Side-chain changes in a nanobody designed against an IscR family regulator

Target, a DNA-binding IscR family transcriptional regulator from Demequina lutea: MDALTAPTHRDALRVAALAGDDGVTAGSLSSELKATRAHMLNVLNELETQGFVKGTPAKGRRRPGVGTVYRIQLAKVYAALDELRAWLTGEGEPVSPARETRQTQKGDLS

Starting nanobody (VHH): QVQLQESGGGLVQAGGSLRLSCAASGRSVSTFTMGWYRQAPGKERELVATIKTLGNTDYADSVRGRFTIARDNAKNTVYLQMNSLNPEDTAVYYCNAIPLSSDDGERYQYWGQGTQVTVSS

Modelled complex:
């Protein structure tokens, strides 16, 4: 499921957006959304993999006992929303085959 | 680097109302879990009310139904409306901010200086 539409991922992104450059943690999201810390960490990992949040320290540099702070990546979120909007309106799709002639069945973009 | 300044305290008769304000500067209140605590003389500081960033509120049992916490992001201010006050509500009231970036194991918090509320019988 798209991270922008799943209820829990959507709520986590909204809290991260409100936190801005200060960021959020799995712990603060657990408290905010009344969900388990493990569930929020999974959600944050999925959002990070899709580029919608960035964790500090970077993956590979994370150590036990030191929490990761995740910050919203608004440019990436806006780009994904623009892609969805374009898809819904048909702006992102190739030319329909119905606009091509039989012999040369090549669509012209309008 | 947030500073919190409480106001609105004072002397009020039992049954009366007060509204406390907590003006934040330096950072937006939307980046914190905001709350009100109180401490009466000789007692431990106790949680009164909290408001989460998405708007969920929670109250101590002793104030539920009488007190309301609210946030105004445009004014960068959190309020505590206190109705049906009784002498047991007499305390210094403190505004509190916990950053969303705080780890649960490391609760870094910001506090105001407090405002005195005195309820006379």
């Amino acid at each position: 499921m798209d991270a922008l539409t799943a209820p829990t991922h959507r709520d986590a992104l909204r809290v991260a957006a409100l936190a801005g450059d200060d960021g959020v943690t799995a712990g603060s999201l657990s408290s905010e959304l009344k969900a388990t810390r493990a569930h929020m960490l999974n959600v944050l990992n999925e959002l990070e993999t899709q580029g919608f949040v960035k964790g500090t320290p970077a993956k590979g540099r994370r150590r036990p006992g030191v929490g990761t702070v995740y910050r919203i990546q608004l440019a990436k979120v806006y780009a994904a929303l623009d892609e969805l909007r374009a898809w819904l309106t048909g702006e992102g799709e190739p030319v329909s085959p119905a606009r091509e002639t039989r012999q040369t069945q090549k669509g012209d973009l309008s | 680097q947030v500073q919190l300044q409480e106001s609105g305290g004072g002397l009020v008769q039992a049954g009366g109302s007060l509204r406390l304000s907590c003006a934040a500067s330096g950072r937006s209140v939307s980046t914190f879990t905001m709350g009100w605590y109180r401490q009466a003389p000789g007692k431990e500081r106790e949680l009164v009310a909290t408001i989460k960033t998405l708007g969920n509120t929670d109250y101590a049992d002793s104030v539920r139904g009488r007190f309301t916490i609210a946030r105004d992001n445009a004014k960068n201010t959190v309020y505590l409306q206190m109705n049906s006050l009784n002498p047991e509500d007499t305390a210094v009231y403190y505004c509190n901010a916990i950053p969303l970036s705080s780890d649960d194991g490391e609760r870094y918090q910001y506090w105001g200086q407090g405002t005195q509320v005195t309820v006379s019988s």

Residues are numbered sequentially along each chain, not by an antibody scheme, and belong to the nanobody unless labelled as the target's. The site comprised a helical surface, including target R14, V15, A19, S28, S31 and E32, and the loop from target D22 to T25. In the starting model, CDR2 lay against the helices, while CDR3 paired with the loop's backbone and placed L100 between helices and loop. Salt bridges joined R27 of CDR1 to target D22, and D103 and D104 of CDR3 to target R37. All structures and all effects on binding described here were computed, not measured.

Round 1. L100I, in CDR3, was predicted to impair binding severely. Leucine had rested against target V15, A19, V24 and S28 while its backbone hydrogen-bonded to target T25 and S28, but the variant could not be placed reliably on the target. Isoleucine is equally large and also hydrophobic, so its branching next to the backbone probably fitted this spot poorly. The starting sequence remained the working design.

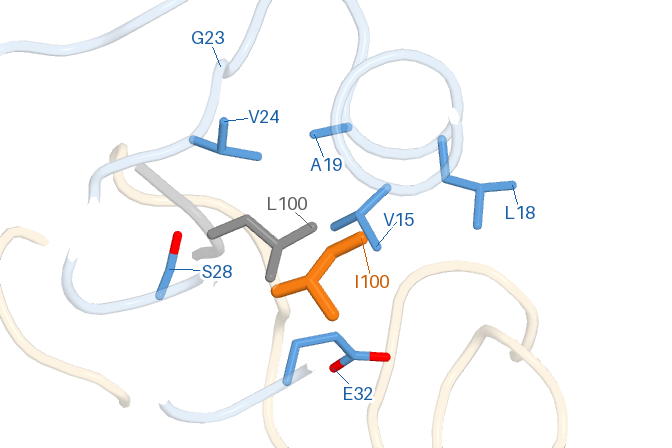
L100I near target V15, A19, V24 and S28, with the old side chain in gray, the new one in orange and target residues in blue. The close-ups each come from a single predicted structure, whose polar contacts are dashed; some don't hold up in repeat predictions, and the text doesn't count them.

Round 2. K52F, in CDR2, was predicted to improve binding and entered the working design. Lysine had hydrogen-bonded to target S31 and leaned on target E32 without forming a salt bridge. Phenylalanine lay against both, suggesting that a broad ring covering this helical surface was worth more than the hydrogen bond.

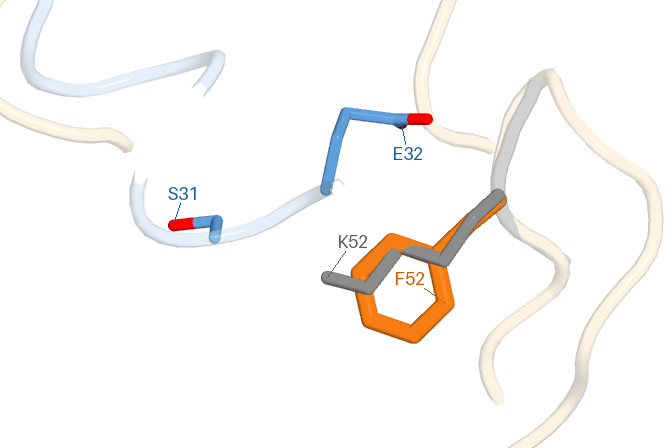
K52F beside target S31 and E32.

Round 3. L54V+S101M+D103A underperformed the working design by a wide margin in silico and was discarded. L54 of CDR2 had contacted target R14 and V15, S101 had paired with the backbone of target G23, and D103 had bonded to target R37 and G67. No dependable complex emerged. Valine's shorter reach may have contributed, but the changes were not tested separately.

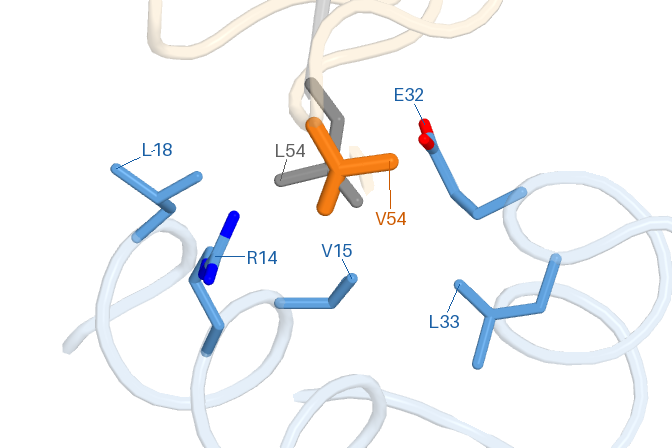
L54V with target R14, V15, L18 and L33.

Round 4. F52R+S102Y+D103R was predicted to diminish binding greatly and was not kept. It removed the ring lying on target S31 and E32, enlarged S102 beside its backbone bond to target T25, and put a positive charge where aspartate had paired with target R37. Repulsion or crowding could explain the result, although the variant had no trustworthy binding geometry to inspect.

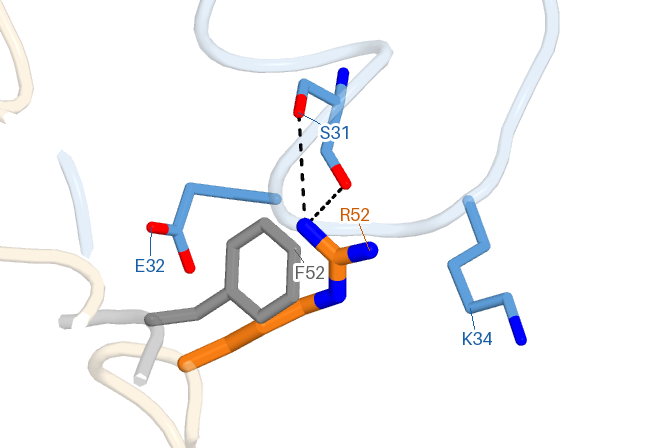
F52R alongside target S31, E32 and K34.

Round 5. T33I+L54G+S101V was predicted to be very harmful and was dropped. T33 of CDR1 had hydrogen-bonded to target E32, which an isoleucine side chain cannot do. Glycine removed the side chain covering target R14 and V15, and valine added a branch beside the backbone pairing with target G23. Any of these might explain why the nanobody's placement became uncertain.

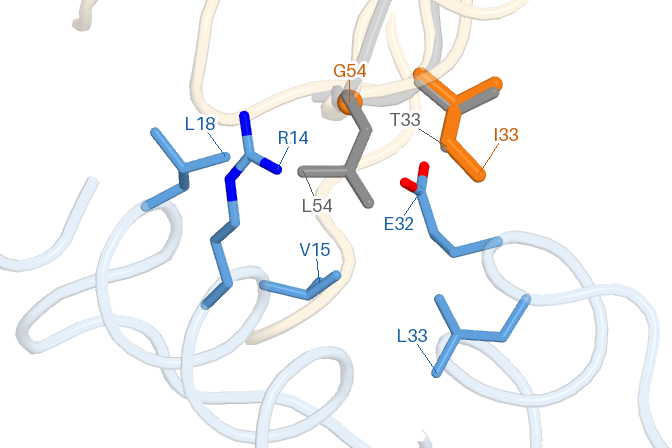
L54G and T33I, superimposed on the earlier design's pose, with target R14, V15 and E32.

Round 6. The D58I+L100V+D103E variant was predicted to bind far more weakly, so the working design stood. D58I removed the CDR2 charge that had paired with target K34, while D103E preserved the charge facing target R37 on a longer side chain. No reliable arrangement was found. Valine branches like the isoleucine of round 1, making L100V a plausible but unproven cause.

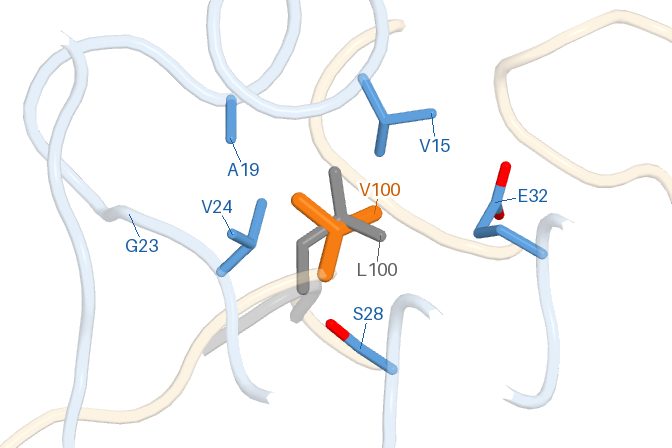
L100V, overlaid on the earlier design's pose, among target V15, A19, V24 and S28.

Round 7. S30R+L100P+S101K was predicted to impair binding heavily and was rejected. S30 of CDR1 had only grazed target L18, whereas L100 and S101 had paired with the backbone of target T25 and G23. Proline lacks an amide hydrogen and restricts the main chain, so it may have disrupted that pairing, although the modelled complex was too uncertain to show this.

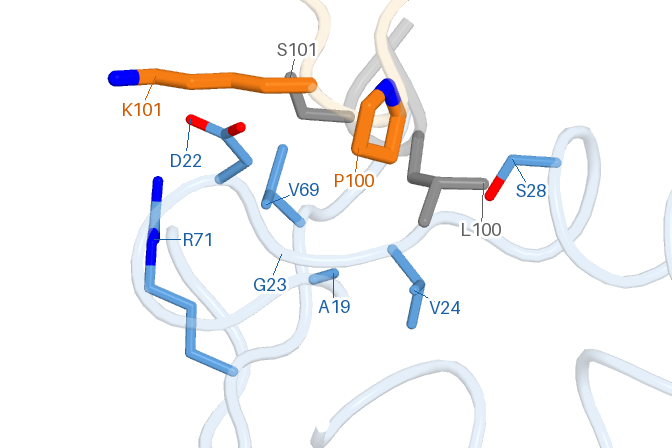
L100P and S101K near target A19, D22, G23, V24 and V69.

Round 8. N56F, in CDR2, was predicted to be harmless but offered no advantage and was not adopted. Asparagine had brushed target E32 and K34, and phenylalanine made no lasting contact. The added ring apparently found no surface to cover.

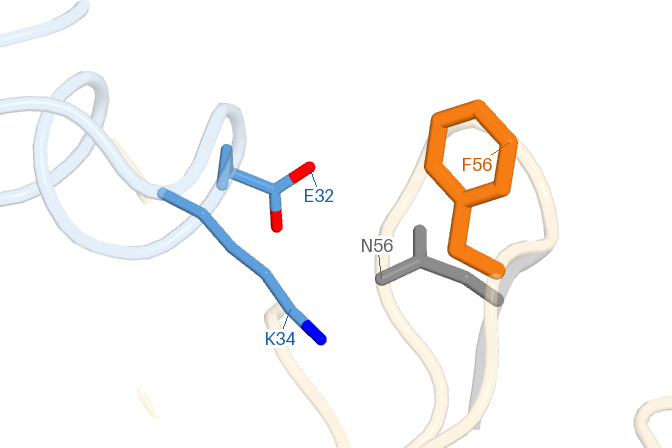
N56F with target E32 and K34.

Round 9. S101N+D103Q was predicted to boost binding, and both changes were carried forward. N101 kept the backbone pairing with target G23, added a hydrogen bond to the backbone of target D22, and settled against target D22 and V69. Q103 gave up the salt bridge to target R37 but retained the hydrogen bond to target G67 and now also rested against it. Neutral amides seemed to suit these loops, though neither change could be credited alone.

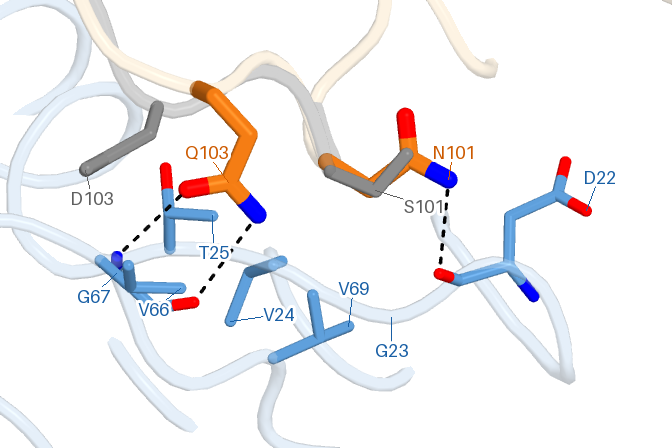
S101N and D103Q with target D22, G23, G67 and V69.

Round 10. T31S+F52V underperformed in silico and was set aside. In CDR1, serine turned a marginal contact with target L18 into a hydrogen bond to its backbone. Valine, however, reached target E32 but no longer target S31. Elsewhere, D58 lost its salt bridge to target K34, L100 exchanged contact with target V15 for target S28, and T53 gained target L18. Losing the ring may have shifted the interface.

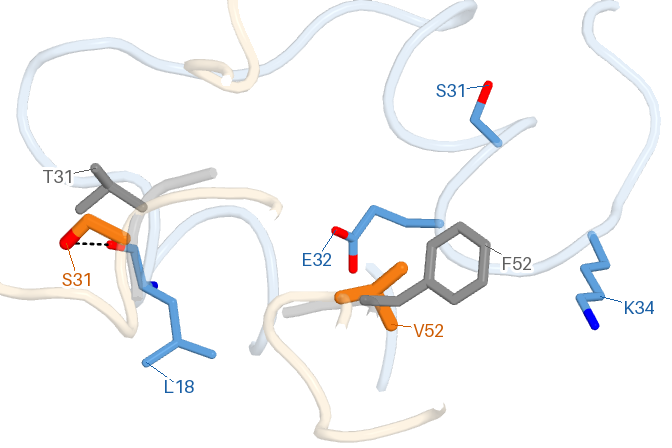
F52V and T31S near target L18, S31, E32 and K34.

Round 11. L100F was predicted to diminish binding sharply, and leucine was retained. It had fitted against target V15, A19 and E32, whereas the phenylalanine variant found no convincing position. The rigid ring was probably too bulky, which, together with round 1, suggested that shape mattered here beyond hydrophobicity.

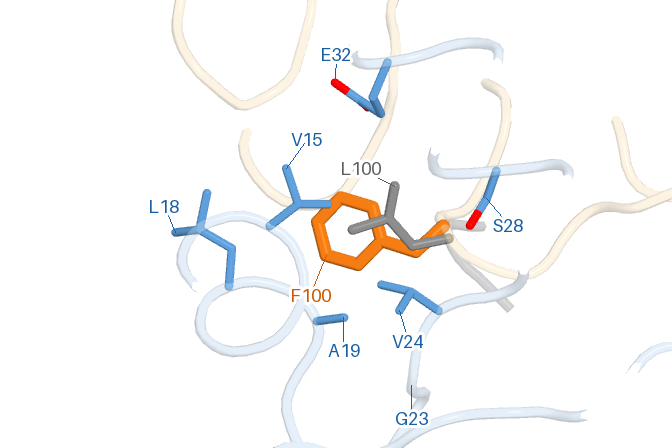
L100F among target V15, A19, V24 and E32.

Round 12. Q109G, in CDR3, outperformed the working design in silico and was incorporated. Neither residue made a persistent contact with the target, so the contacts did not explain the gain. An effect of glycine on the loop's conformation was one possibility.

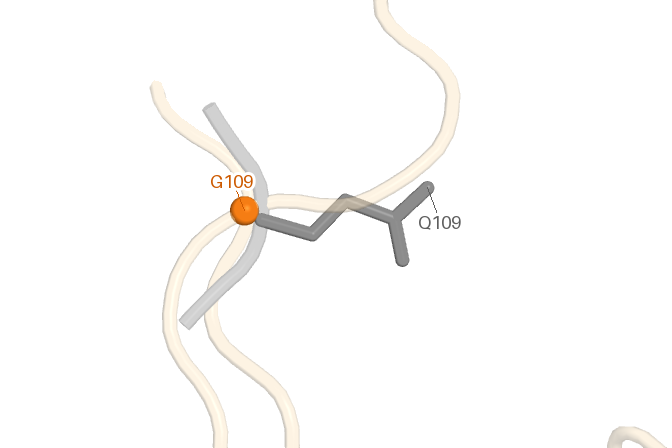
Q109G, with no target residue near enough to be drawn.

Round 13. L100N+D104F was predicted to be strongly harmful and was discarded. N100 preserved the backbone bonds to target T25 and S28, but lay against target A19 and V24 and no longer against target V15 and E32. F104 lost the salt bridge to target R37 without a replacement. Around target E32, L54 and N56 gained hydrogen bonds while T33 lost its bond and T53 its packing. The conserved backbone bonds were apparently insufficient.

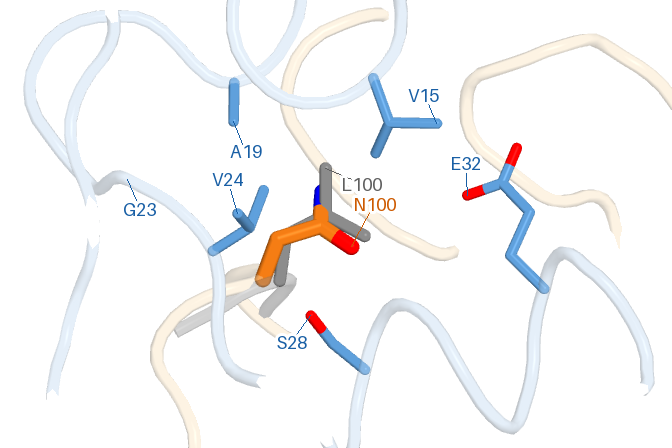
L100N with target V15, A19, V24, S28 and E32.

Round 14. With Q103Y, the nanobody was predicted to bind more weakly, so glutamine stayed. Tyrosine still lay against target G67 but lost the hydrogen bond to its backbone. This isolated change suggested that the bond, which both aspartate and glutamine had made, mattered more than added bulk.

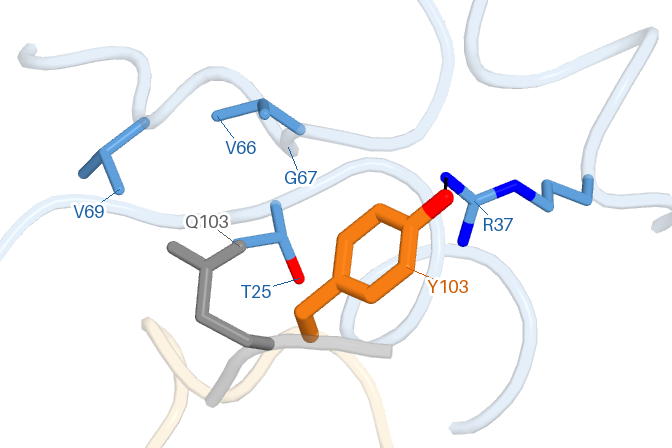
Q103Y beside target R37, V66, G67 and V69.

Round 15. R27P+L54A+S102R was predicted to impair binding greatly and was not taken forward. It removed the salt bridge to target D22, shortened the leucine spanning target D11, R14 and V15, and put a long, charged side chain beside the backbone bond to target T25. Without a credible model of the complex, these effects could not be separated.

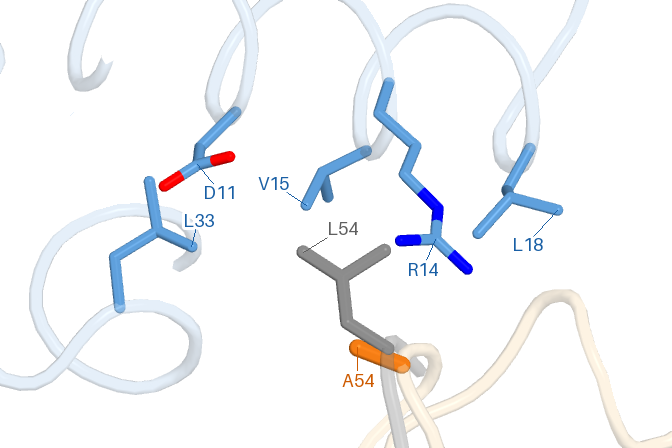
L54A with target D11, R14 and V15.

Round 16. F52Y+L100S+S102E underperformed badly in silico and was rejected. Tyrosine maintained the ring's contacts with target S31 and E32. S100 hydrogen-bonded to target G23 and S28 but lost leucine's packing and its bond to target T25. E102 also lost its bond to target T25, N101 its pairing with target G23, and the contacts around target E32 rearranged much as in round 13. This pattern pointed to CDR3 as the likelier source of the loss.

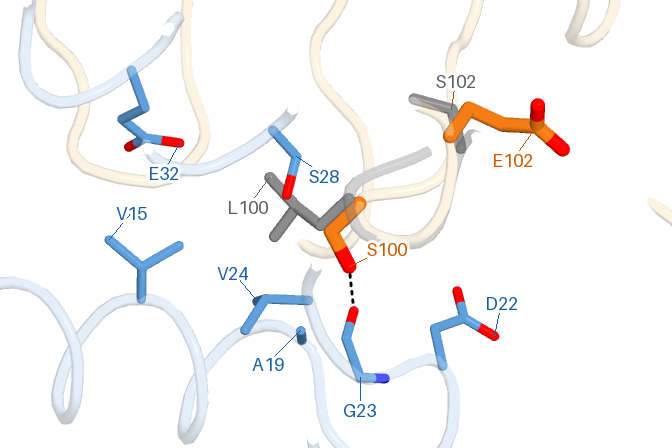
L100S and S102E near target V15, A19, G23 and S28.

Round 17. R27S+T31S+Y108D was predicted to improve binding and became the working design. The nanobody's S31 again hydrogen-bonded to the backbone of target L18, S27 gave up the salt bridge to target D22, and position 108 of CDR3 had no stable contact before or after. The new bond may have helped, but its share was unknown, and it had also appeared in the unsuccessful round 10.

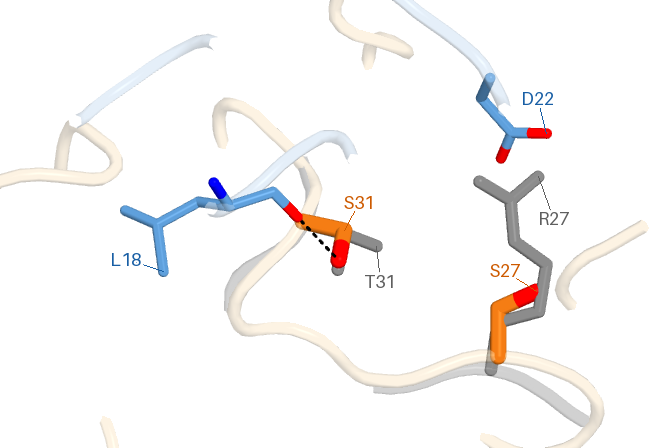
T31S and R27S with target L18 and D22.

Round 18. N56R+P99I+L100Q was predicted to diminish binding drastically, leaving the working design unchanged. N56 had only skimmed target E32 and K34, and P99 target S28, whereas L100 had lain against target V15, A19 and E32. The variant's binding mode was unresolved. A polar group at position 100 and the loss of proline's restraint on CDR3 were both plausible causes.

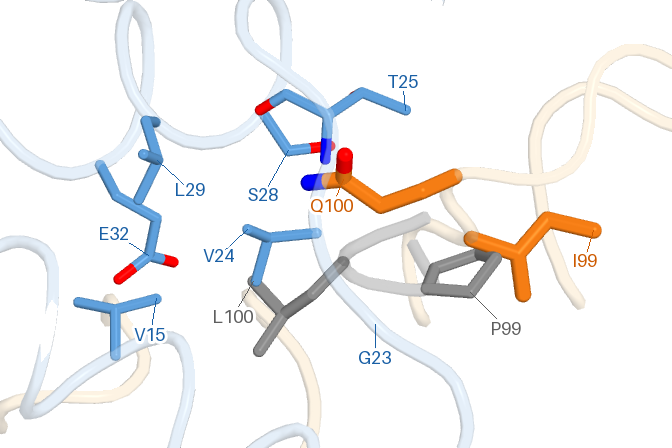
L100Q and P99I, placed on the earlier design's pose, with target V15, V24, T25, S28 and E32.

The best design carried R27S+T31S+K52F+S101N+D103Q+Y108D+Q109G. It far outperformed the starting nanobody in silico, and its interface was predicted with confidence.

Final nanobody: QVQLQESGGGLVQAGGSLRLSCAASGSSVSSFTMGWYRQAPGKERELVATIFTLGNTDYADSVRGRFTIARDNAKNTVYLQMNSLNPEDTAVYYCNAIPLNSQDGERDGYWGQGTQVTVSS

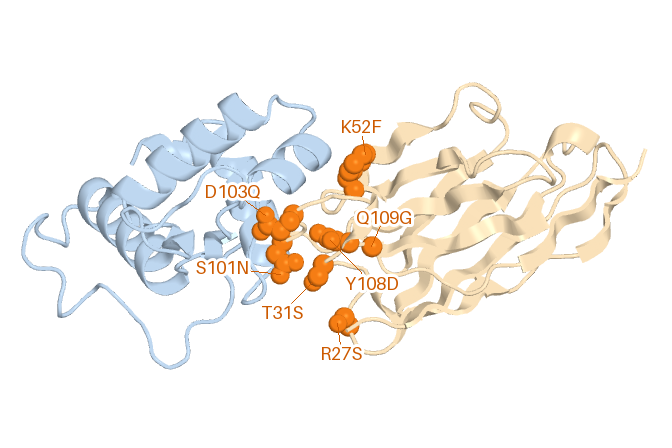
The whole final complex, with the target in pale blue, the nanobody in pale orange and side chains that differ from the start as orange spheres.

Against this target, the predictions favored leucine at position 100, with its side chain against target V15, A19 and E32 and its backbone bonded to target T25 and S28. Isoleucine and phenylalanine each fared far worse alone, as did every combination that replaced this leucine. Further along CDR3, they favored neutral polar residues bonding to the target's loops: N101 at target D22 and G23, S102 through its backbone at target T25, and glutamine rather than tyrosine at position 103, facing target G67.

On the helices, the predictions favored phenylalanine at position 52 over target S31 and E32, and leucine at position 54 against target D11, R14 and V15, although smaller residues at either position were tried only in combinations. Small hydroxyl-bearing residues completed the interface, T33 and T53 at target E32 and the nanobody's S31 at target L18, together with the acidic D58 at target K34. The salt bridges from R27 and D103 could be given up within favorable combinations. The predictions argued mainly against reshaping L100, trimming the hydrophobic side chains of CDR2 and disturbing the hydrogen bonds between CDR3 and the target's backbone.